# Substitutions in a nanobody against a DUF4253 domain

The target is a DUF4253 domain-containing protein from Cyanophyceae.

Target sequence: MMKHMDLNQAFNQIRTLGTNGINCDVTTENIIERLSTWSKNFEFDVLEIDYATVKLAFKTMPKELRKFCEEVYEFCPDTIDQGYGCLMDLIEIAEAHGQQIPPENLELMEGLDPDSDDFGLEVMQRDLLRTKTLTLWWD

Starting nanobody, numbered sequentially along the chain: EVQLVESGGGLVQPGGSLRLSCVGSGRTSMFKAMGWYRQAPGQEPEFLARIDRLGDAEYADSVKGRFTISRDLAKSTVYLQMDYLKPEDTAVYYCNAPLMIGGLEAWGQGTQVTVSS

The two are predicted to dock like this:
């Protein structure tokens, strides 16, 4: 059974670990405030917390998913800059080392221009809809 | 840019030791964990060890007690200390890092370890 924390349990864990993104000027309280604000808009559980990571599982999706992804990018730039925006580069590196690429990762990019300004946000949007999860992390 | 570079492989006699290093360049924050696999010719890749962001290590049964994984966060480096090496440990050793994006893993190019008398 997957481990799910309600918000009160999650906030306690975040405070206990001191989870933060201080290299990106995101404090422990900023994270708690952001999750609290999001909880007024959609339903989610918290699956994982570590020193600089929070993983969510959506029970309902945000109404305007693209705007939500833009909020995520502003709050947690690495999700795009070191994640979804780099998906093409990550796949090329994996292929160069003989890894078979899961078809679902190729599907995330289907029909998209990797050089477009919107590439990372489009890939994020597709992945959130598919997995019903979001991982936030800061360097 | 995401890169993993292994080093420390070589030729060693049975019973000897080697220490492998894997340097992650770029942003190590995208790595969920860092670890090691090995692959001998004609065989499937074998998981060896993994260390997560909290420092918790996991080992395959085949190497418990002989191999130790550790990390240096300041240098973005993970190490595999290999003791009491046997000829069956001969393989290419790969650094591996599952990414925060599901289903993808970063891999290094590999470093050859040969254990022979």
């Amino acid at each position: 059974m997957m481990k799910h924390m309600d918000l009160n349990q999650a906030f306690n864990q975040i405070r206990t670990l001191g989870t933060n993104g201080i290299n990106c000027d995101v404090t422990t309280e900023n994270i708690i405030e952001r999750l609290s604000t999001w909880s007024k808009n959609f339903e989610f559980d918290v699956l994982e917390i570590d020193y600089a990571t929070v993983k969510l599982a959506f029970k309902t999706m945000p109404k305007e998913l693209r705007k939500f992804c833009e909020e995520v990018y502003e709050f947690c730039p690495d999700t795009i800059d070191q994640g979804y925006g780099c998906l093409m580069d990550l796949i090329e590196i994996a292929e160069a080392h003989g890894q078979q690429i899961p078809p679902e990762n190729l599907e995330l990019m289907e029909g998209l221009d990797p050089d477009s300004d919107d590439f990372g946000l489009e890939v994020m949007q597709r992945d959130l809809l598919r997995t019903k999860t979001l991982t936030l992390w800061w360097d | 840019e995401v890169q993993l570079v292994e080093s420390g492989g070589g030729l060693v006699q049975p019973g000897g030791s080697l220490r492998l290093s894997c340097v992650g360049s770029g942003r190590t924050s995208m790595f969920k964990a860092m670890g090691w696999y090995r692959q001998a010719p004609g065989q499937e890749p074998e998981f060896l060890a993994r260390i997560d962001r909290l420092g918790d290590a996991e080992y395959a049964d085949s190497v418990k007690g002989r191999f130790t994984i550790s990390r240096d966060l300041a240098k973005s480096t993970v190490y595999l200390q290999m003791d009491y090496l046997k000829p069956e440990d001969t393989a290419v050793y790969y650094c591996n890092a599952p990414l925060m994006i599901g289903g993808l893993e970063a891999w290094g190019q590999g470093t050859q370890v040969t254990v022979s008398s």

All structures and binding effects here come from computational prediction, not from laboratory measurement.

## S to E at position 29, M to L at position 30

Carrying these two CDR1 substitutions, the nanobody is predicted to bind far more strongly than the starting design, our first reference. That design cannot be placed reliably on the target, whereas the mutant can. Binder L30 rests against target Q82 and L90, and E29 just grazes Q82. Leucine plausibly suits this partly hydrophobic helical surface, but the credit cannot be divided. The mutant becomes the reference.

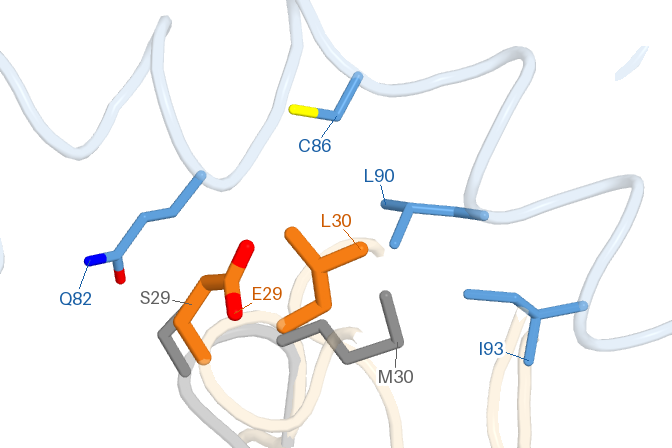
Positions 29 (S to E) and 30 (M to L) near target Q82 and L90, with the old binder laid onto the new pose, old side chains gray, new ones orange and target residues blue. Each close-up shows one of several predicted models, with close polar atoms joined by dashes; the text counts only contacts that most of the models share.

## I to V at position 101, G to N at position 103

This CDR3 pair is predicted to stabilize the complex. Binder V101 keeps the isoleucine's contacts with target G83 and Y84 but no longer reaches L87 or L90. Binder N103 makes the same backbone hydrogen bond to target Q99 as the glycine, and binder L104 loses touch with target N105. The contacts do not explain the gain. Both substitutions are carried forward.

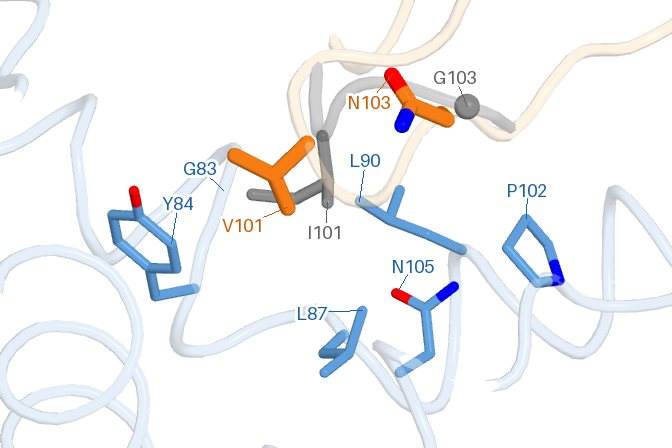
Positions 101 (I to V) and 103 (G to N) with target G83, Y84, L87 and L90.

## D to L at position 56, A to Y at position 106

In the model, this mutant binds far less strongly than the reference, and its placement becomes uncertain. Binder D56, in CDR2, lies near the like-charged target D50, so removing its charge looks harmless. Binder A106, in CDR3, sits against target H97, where a tyrosine may not fit. Either substitution could be responsible, and neither is kept.

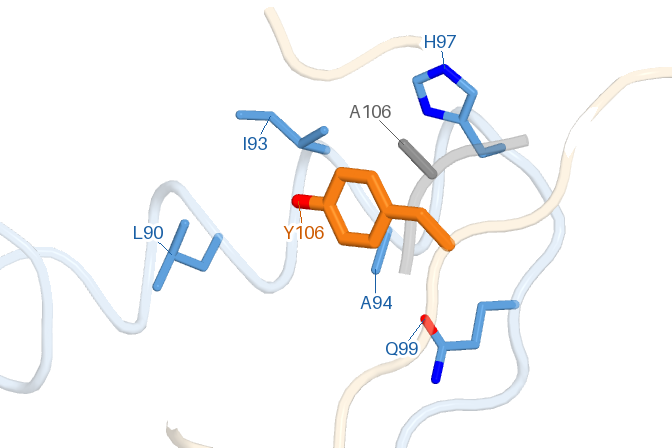
A to Y at position 106 with target I93, A94 and H97.

## L to S at position 104

With serine here, predicted binding falls sharply and no reliable pose remains. In the reference, binder L104 nestles among target L90, I91, A94 and I101. A small polar serine presumably leaves that hydrophobic pocket unfilled. The leucine stays.

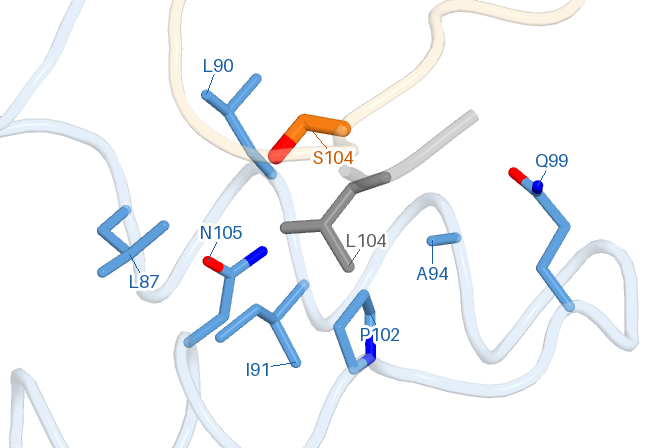
L to S at position 104 with target L90, I91 and A94.

## L to Y at position 99, G to F at position 102

Between the reference and this mutant, the better predicted binder is the reference. Binder F102 keeps the backbone hydrogen bond to target N105 and adds contacts with target G83, Y84, L87, L90, L108 and V123. Binder Y99 retains target L90 but loses I93.

The pose also shifts, separating binder L30 from target L90, binder M100 from target Q82, and binder N103 from target Q99. The new packing apparently does not repay those losses, and the pair is dropped.

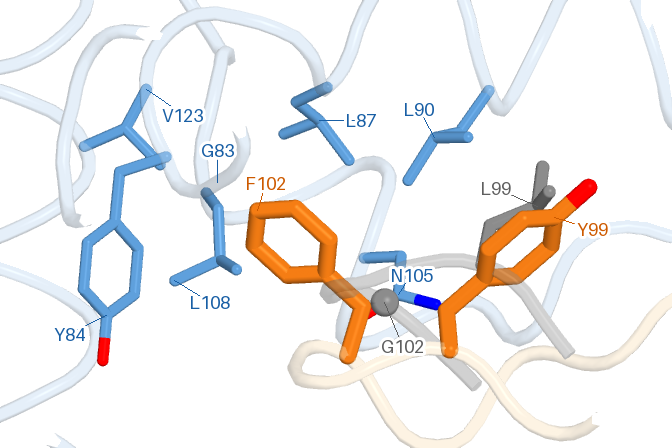
Positions 99 (L to Y) and 102 (G to F) with target Y84, L87, L90 and N105.

## N to K at position 103

Computationally, this substitution appears to be neutral. Binder K103 hydrogen-bonds to target Q99 through its backbone, as asparagine does. A main-chain bond does not require a particular side chain, which probably explains the tolerance. The reference keeps N103.

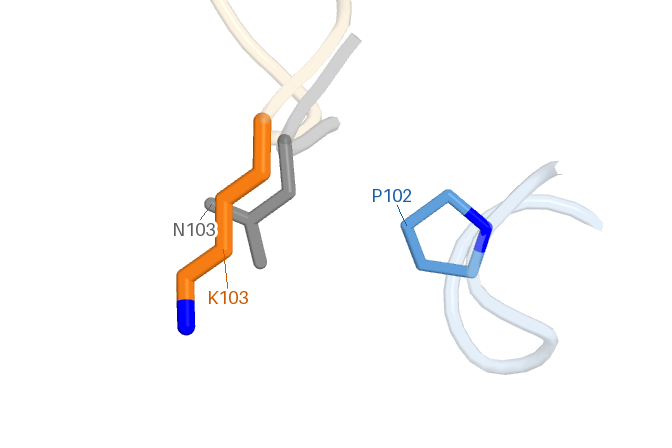
N to K at position 103 beside target P102.

## R to K at position 53

Carrying lysine at this CDR2 position, the nanobody is predicted to bind about as well as the reference. Binder K53 preserves the arginine's salt bridge to target D139, packs against that residue and adds a hydrogen bond to target Q82. The shared positive charge seems to be what counts. R53 remains.

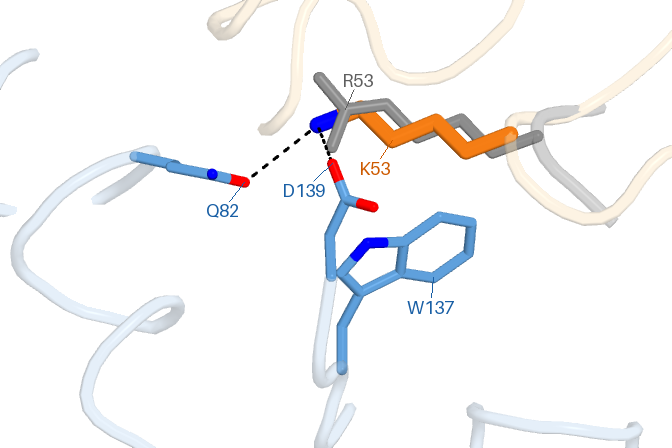
R to K at position 53 with target Q82, W137 and D139.

## V to S at position 101, N to W at position 103

This pair is predicted to destabilize the complex severely, leaving no dependable pose. In the reference, binder V101 contacts target G83 and Y84, and the backbone of binder N103 bonds to target Q99. Serine may be too short, or tryptophan too bulky for the loop, but the effects cannot be separated. Both are discarded.

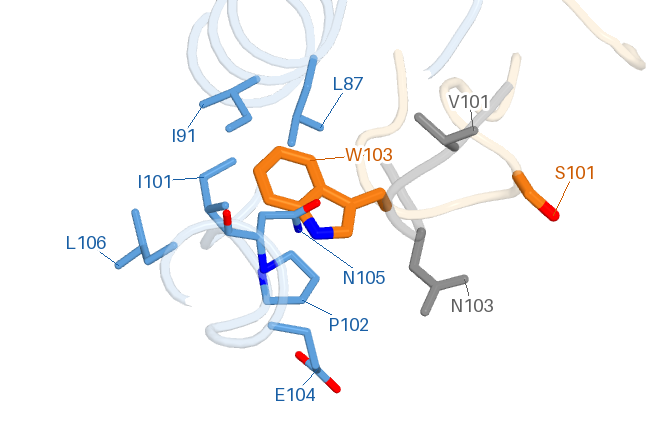
Positions 101 (V to S) and 103 (N to W), laid onto the reference pose, with target L87, I91, P102 and N105.

## L to Q at position 54, A to Y at position 106

This mutant seems, in the prediction, to bind far more weakly than the reference, and it cannot be placed with confidence. Polar glutamine replaces binder L54, a CDR2 residue lying against target Y51 and A52. Tyrosine at binder position 106 now features in two severe losses, which casts suspicion on bulk beside target H97, although it is never tested alone. The reference stands.

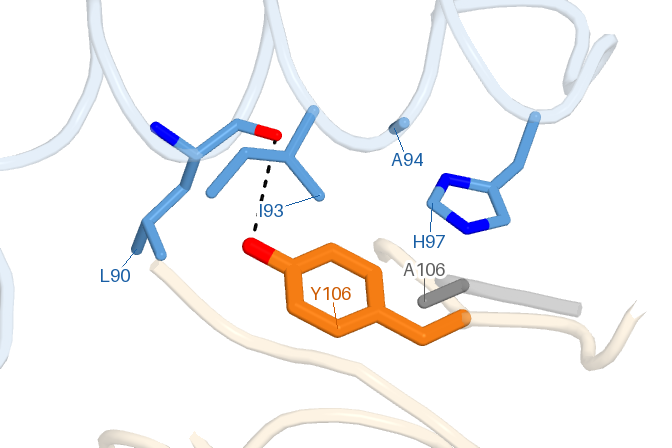
A to Y at position 106 with target L90, I93, A94 and H97.

## V to A at position 101, L to F at position 104

These substitutions send predicted binding steeply downward, again without a trustworthy pose. Alanine shortens the side chain that meets target G83 and Y84. Phenylalanine is hydrophobic, but its rigid ring may not fit where leucine meets target L90, I91, A94 and I101. The blame cannot be assigned, and neither is kept.

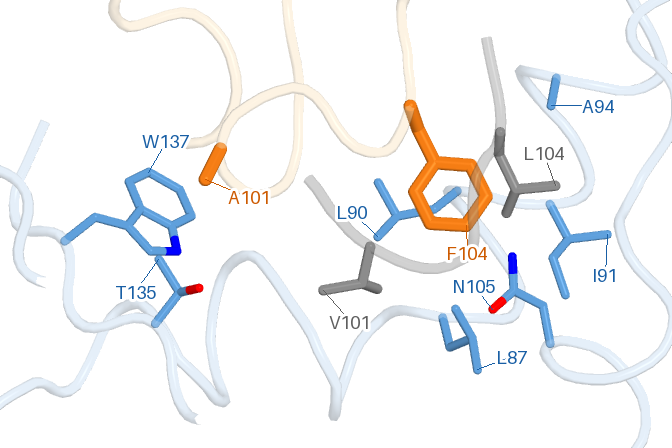
Positions 101 (V to A) and 104 (L to F) with target L87, L90, I91 and A94.

## M to T at position 100, V to N at position 101

The prediction favors neither this mutant nor the reference. Binder T100 keeps the methionine's contact with target W137 and trades packing on target Q82 for a hydrogen bond to its backbone. Binder N101 leaves target G83 and Y84 to touch L90 and hydrogen-bond to N105. Target N105 also gains a bond from binder N103 while losing that from binder G102.

The exchanges appear to balance, so position 101 need not be hydrophobic, at least alongside T100. The reference is unchanged.

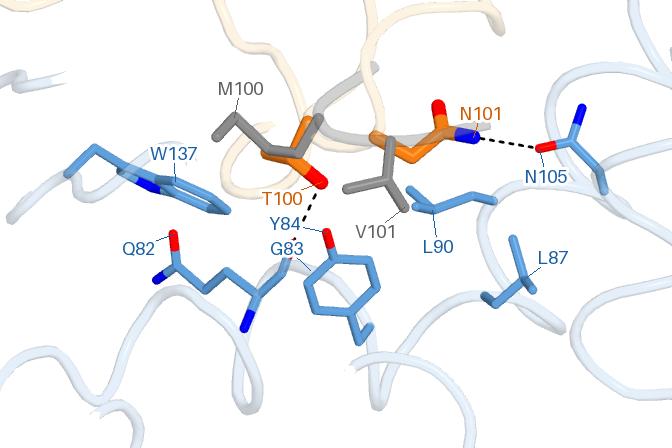
Positions 100 (M to T) and 101 (V to N) with target Q82, L90, N105 and W137.

## G to L at position 102

In the model, this substitution compromises binding badly, and the pose becomes unreliable. Binder G102 hydrogen-bonds to target N105 through its backbone. Phenylalanine finds room here in the earlier double mutant, but with a shifted pose and weaker predicted binding, so glycine may permit a loop shape or close approach that large residues disturb. G102 stays.

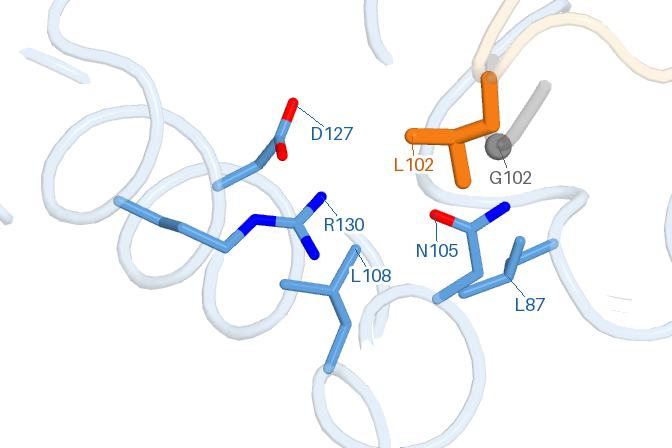
G to L at position 102 with target L87, N105 and L108.

## M to R at position 100

Carrying arginine here, the nanobody is predicted to be a far stronger binder than the reference. Like methionine, binder R100 packs against target Q82 and W137, but it adds a hydrogen bond to Q82 and a salt bridge to D139. Binder E29 also settles against target Q82, and binder L54 reaches target D139.

Arginine's long stem probably preserves the packing while its charged tip reaches the carboxylate, which neither methionine nor threonine does. This mutant becomes the reference.

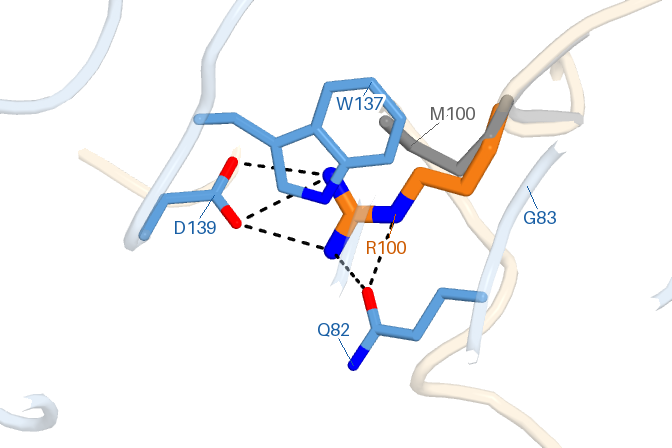
M to R at position 100 with target Q82, W137 and D139.

## E to S at position 29, L to R at position 30

This pair is predicted to destabilize the complex greatly. Binder E29 and L30 both lean on target Q82, and L30 also on target L90, whereas S29 and R30 merely brush target D139. The pose moves, costing binder V2 its backbone bond to target H97 and binder R53 its packing on D139, while binder D52 leaves the like-charged target D50. Arginine probably suits the surface at L90 poorly, though the serine may contribute. The reference is retained.

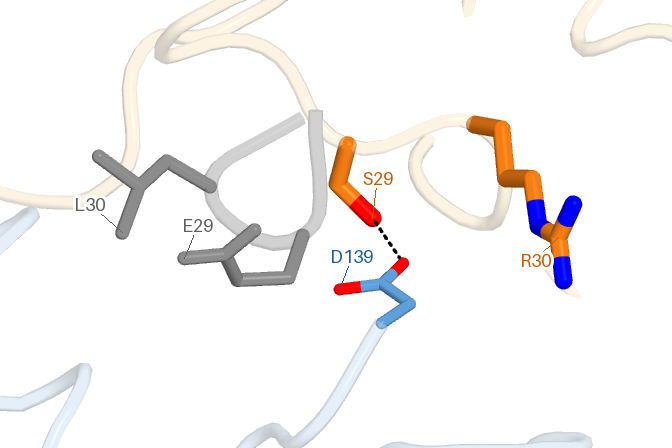
Positions 29 (E to S) and 30 (L to R), with the old binder laid onto the new pose, beside target D139.

## L to I at position 104

The isoleucine mutant is modelled as binding far less strongly than the reference. Binder I104 still meets target L90, I91 and A94 but misses target I101. Backbone hydrogen bonds from binder V2 to target H97 and binder N103 to target Q99 disappear, though binder L30 gains target C86. Isoleucine branches closer to the backbone than leucine, so the pocket seems to select for shape as well as hydrophobicity. L104 stays.

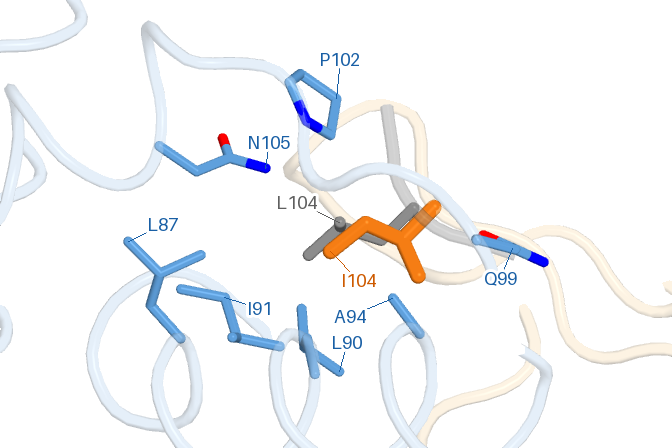
L to I at position 104 with target L90, I91, A94 and Q99.

## The final design and what the target asks for

The best design is the mutant that introduces R100, and it also carries E29, L30, V101 and N103. It has a confidently modelled interface and is predicted to bind far better than the start.

Final sequence: EVQLVESGGGLVQPGGSLRLSCVGSGRTELFKAMGWYRQAPGQEPEFLARIDRLGDAEYADSVKGRFTISRDLAKSTVYLQMDYLKPEDTAVYYCNAPLRVGNLEAWGQGTQVTVSS

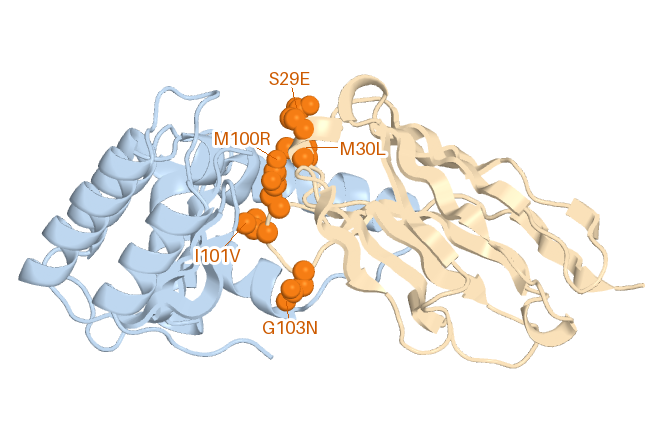
The whole final complex, with the target pale blue, the binder pale orange and side chains that differ from the start as orange spheres.

The predictions favor hydrophobic cover of the target's helical surface around L90, supplied by binder L30, L99 and L104. Leucine at 104 is the clearest preference, since serine and isoleucine each cost heavily. They also favor positive charge near target D139: arginine at binder position 100, which also packs against target Q82 and W137, and arginine or lysine at 53.

Backbone hydrogen bonds complete the modelled interface, from binder G102 to target N105, binder N103 and E105 to target Q99, and binder V2 and W107 to target H97. Binder R27 forms a salt bridge with target D89, but is never varied.

The predictions favor keeping glycine at binder position 102 and accept asparagine or lysine at 103. On the weaker evidence of paired substitutions, they favor keeping binder E29, L30 and L54 and avoiding very small residues at 101, tryptophan at 103 and tyrosine at 106. Extra contacts that come with a displaced pose are no guarantee of better predicted binding.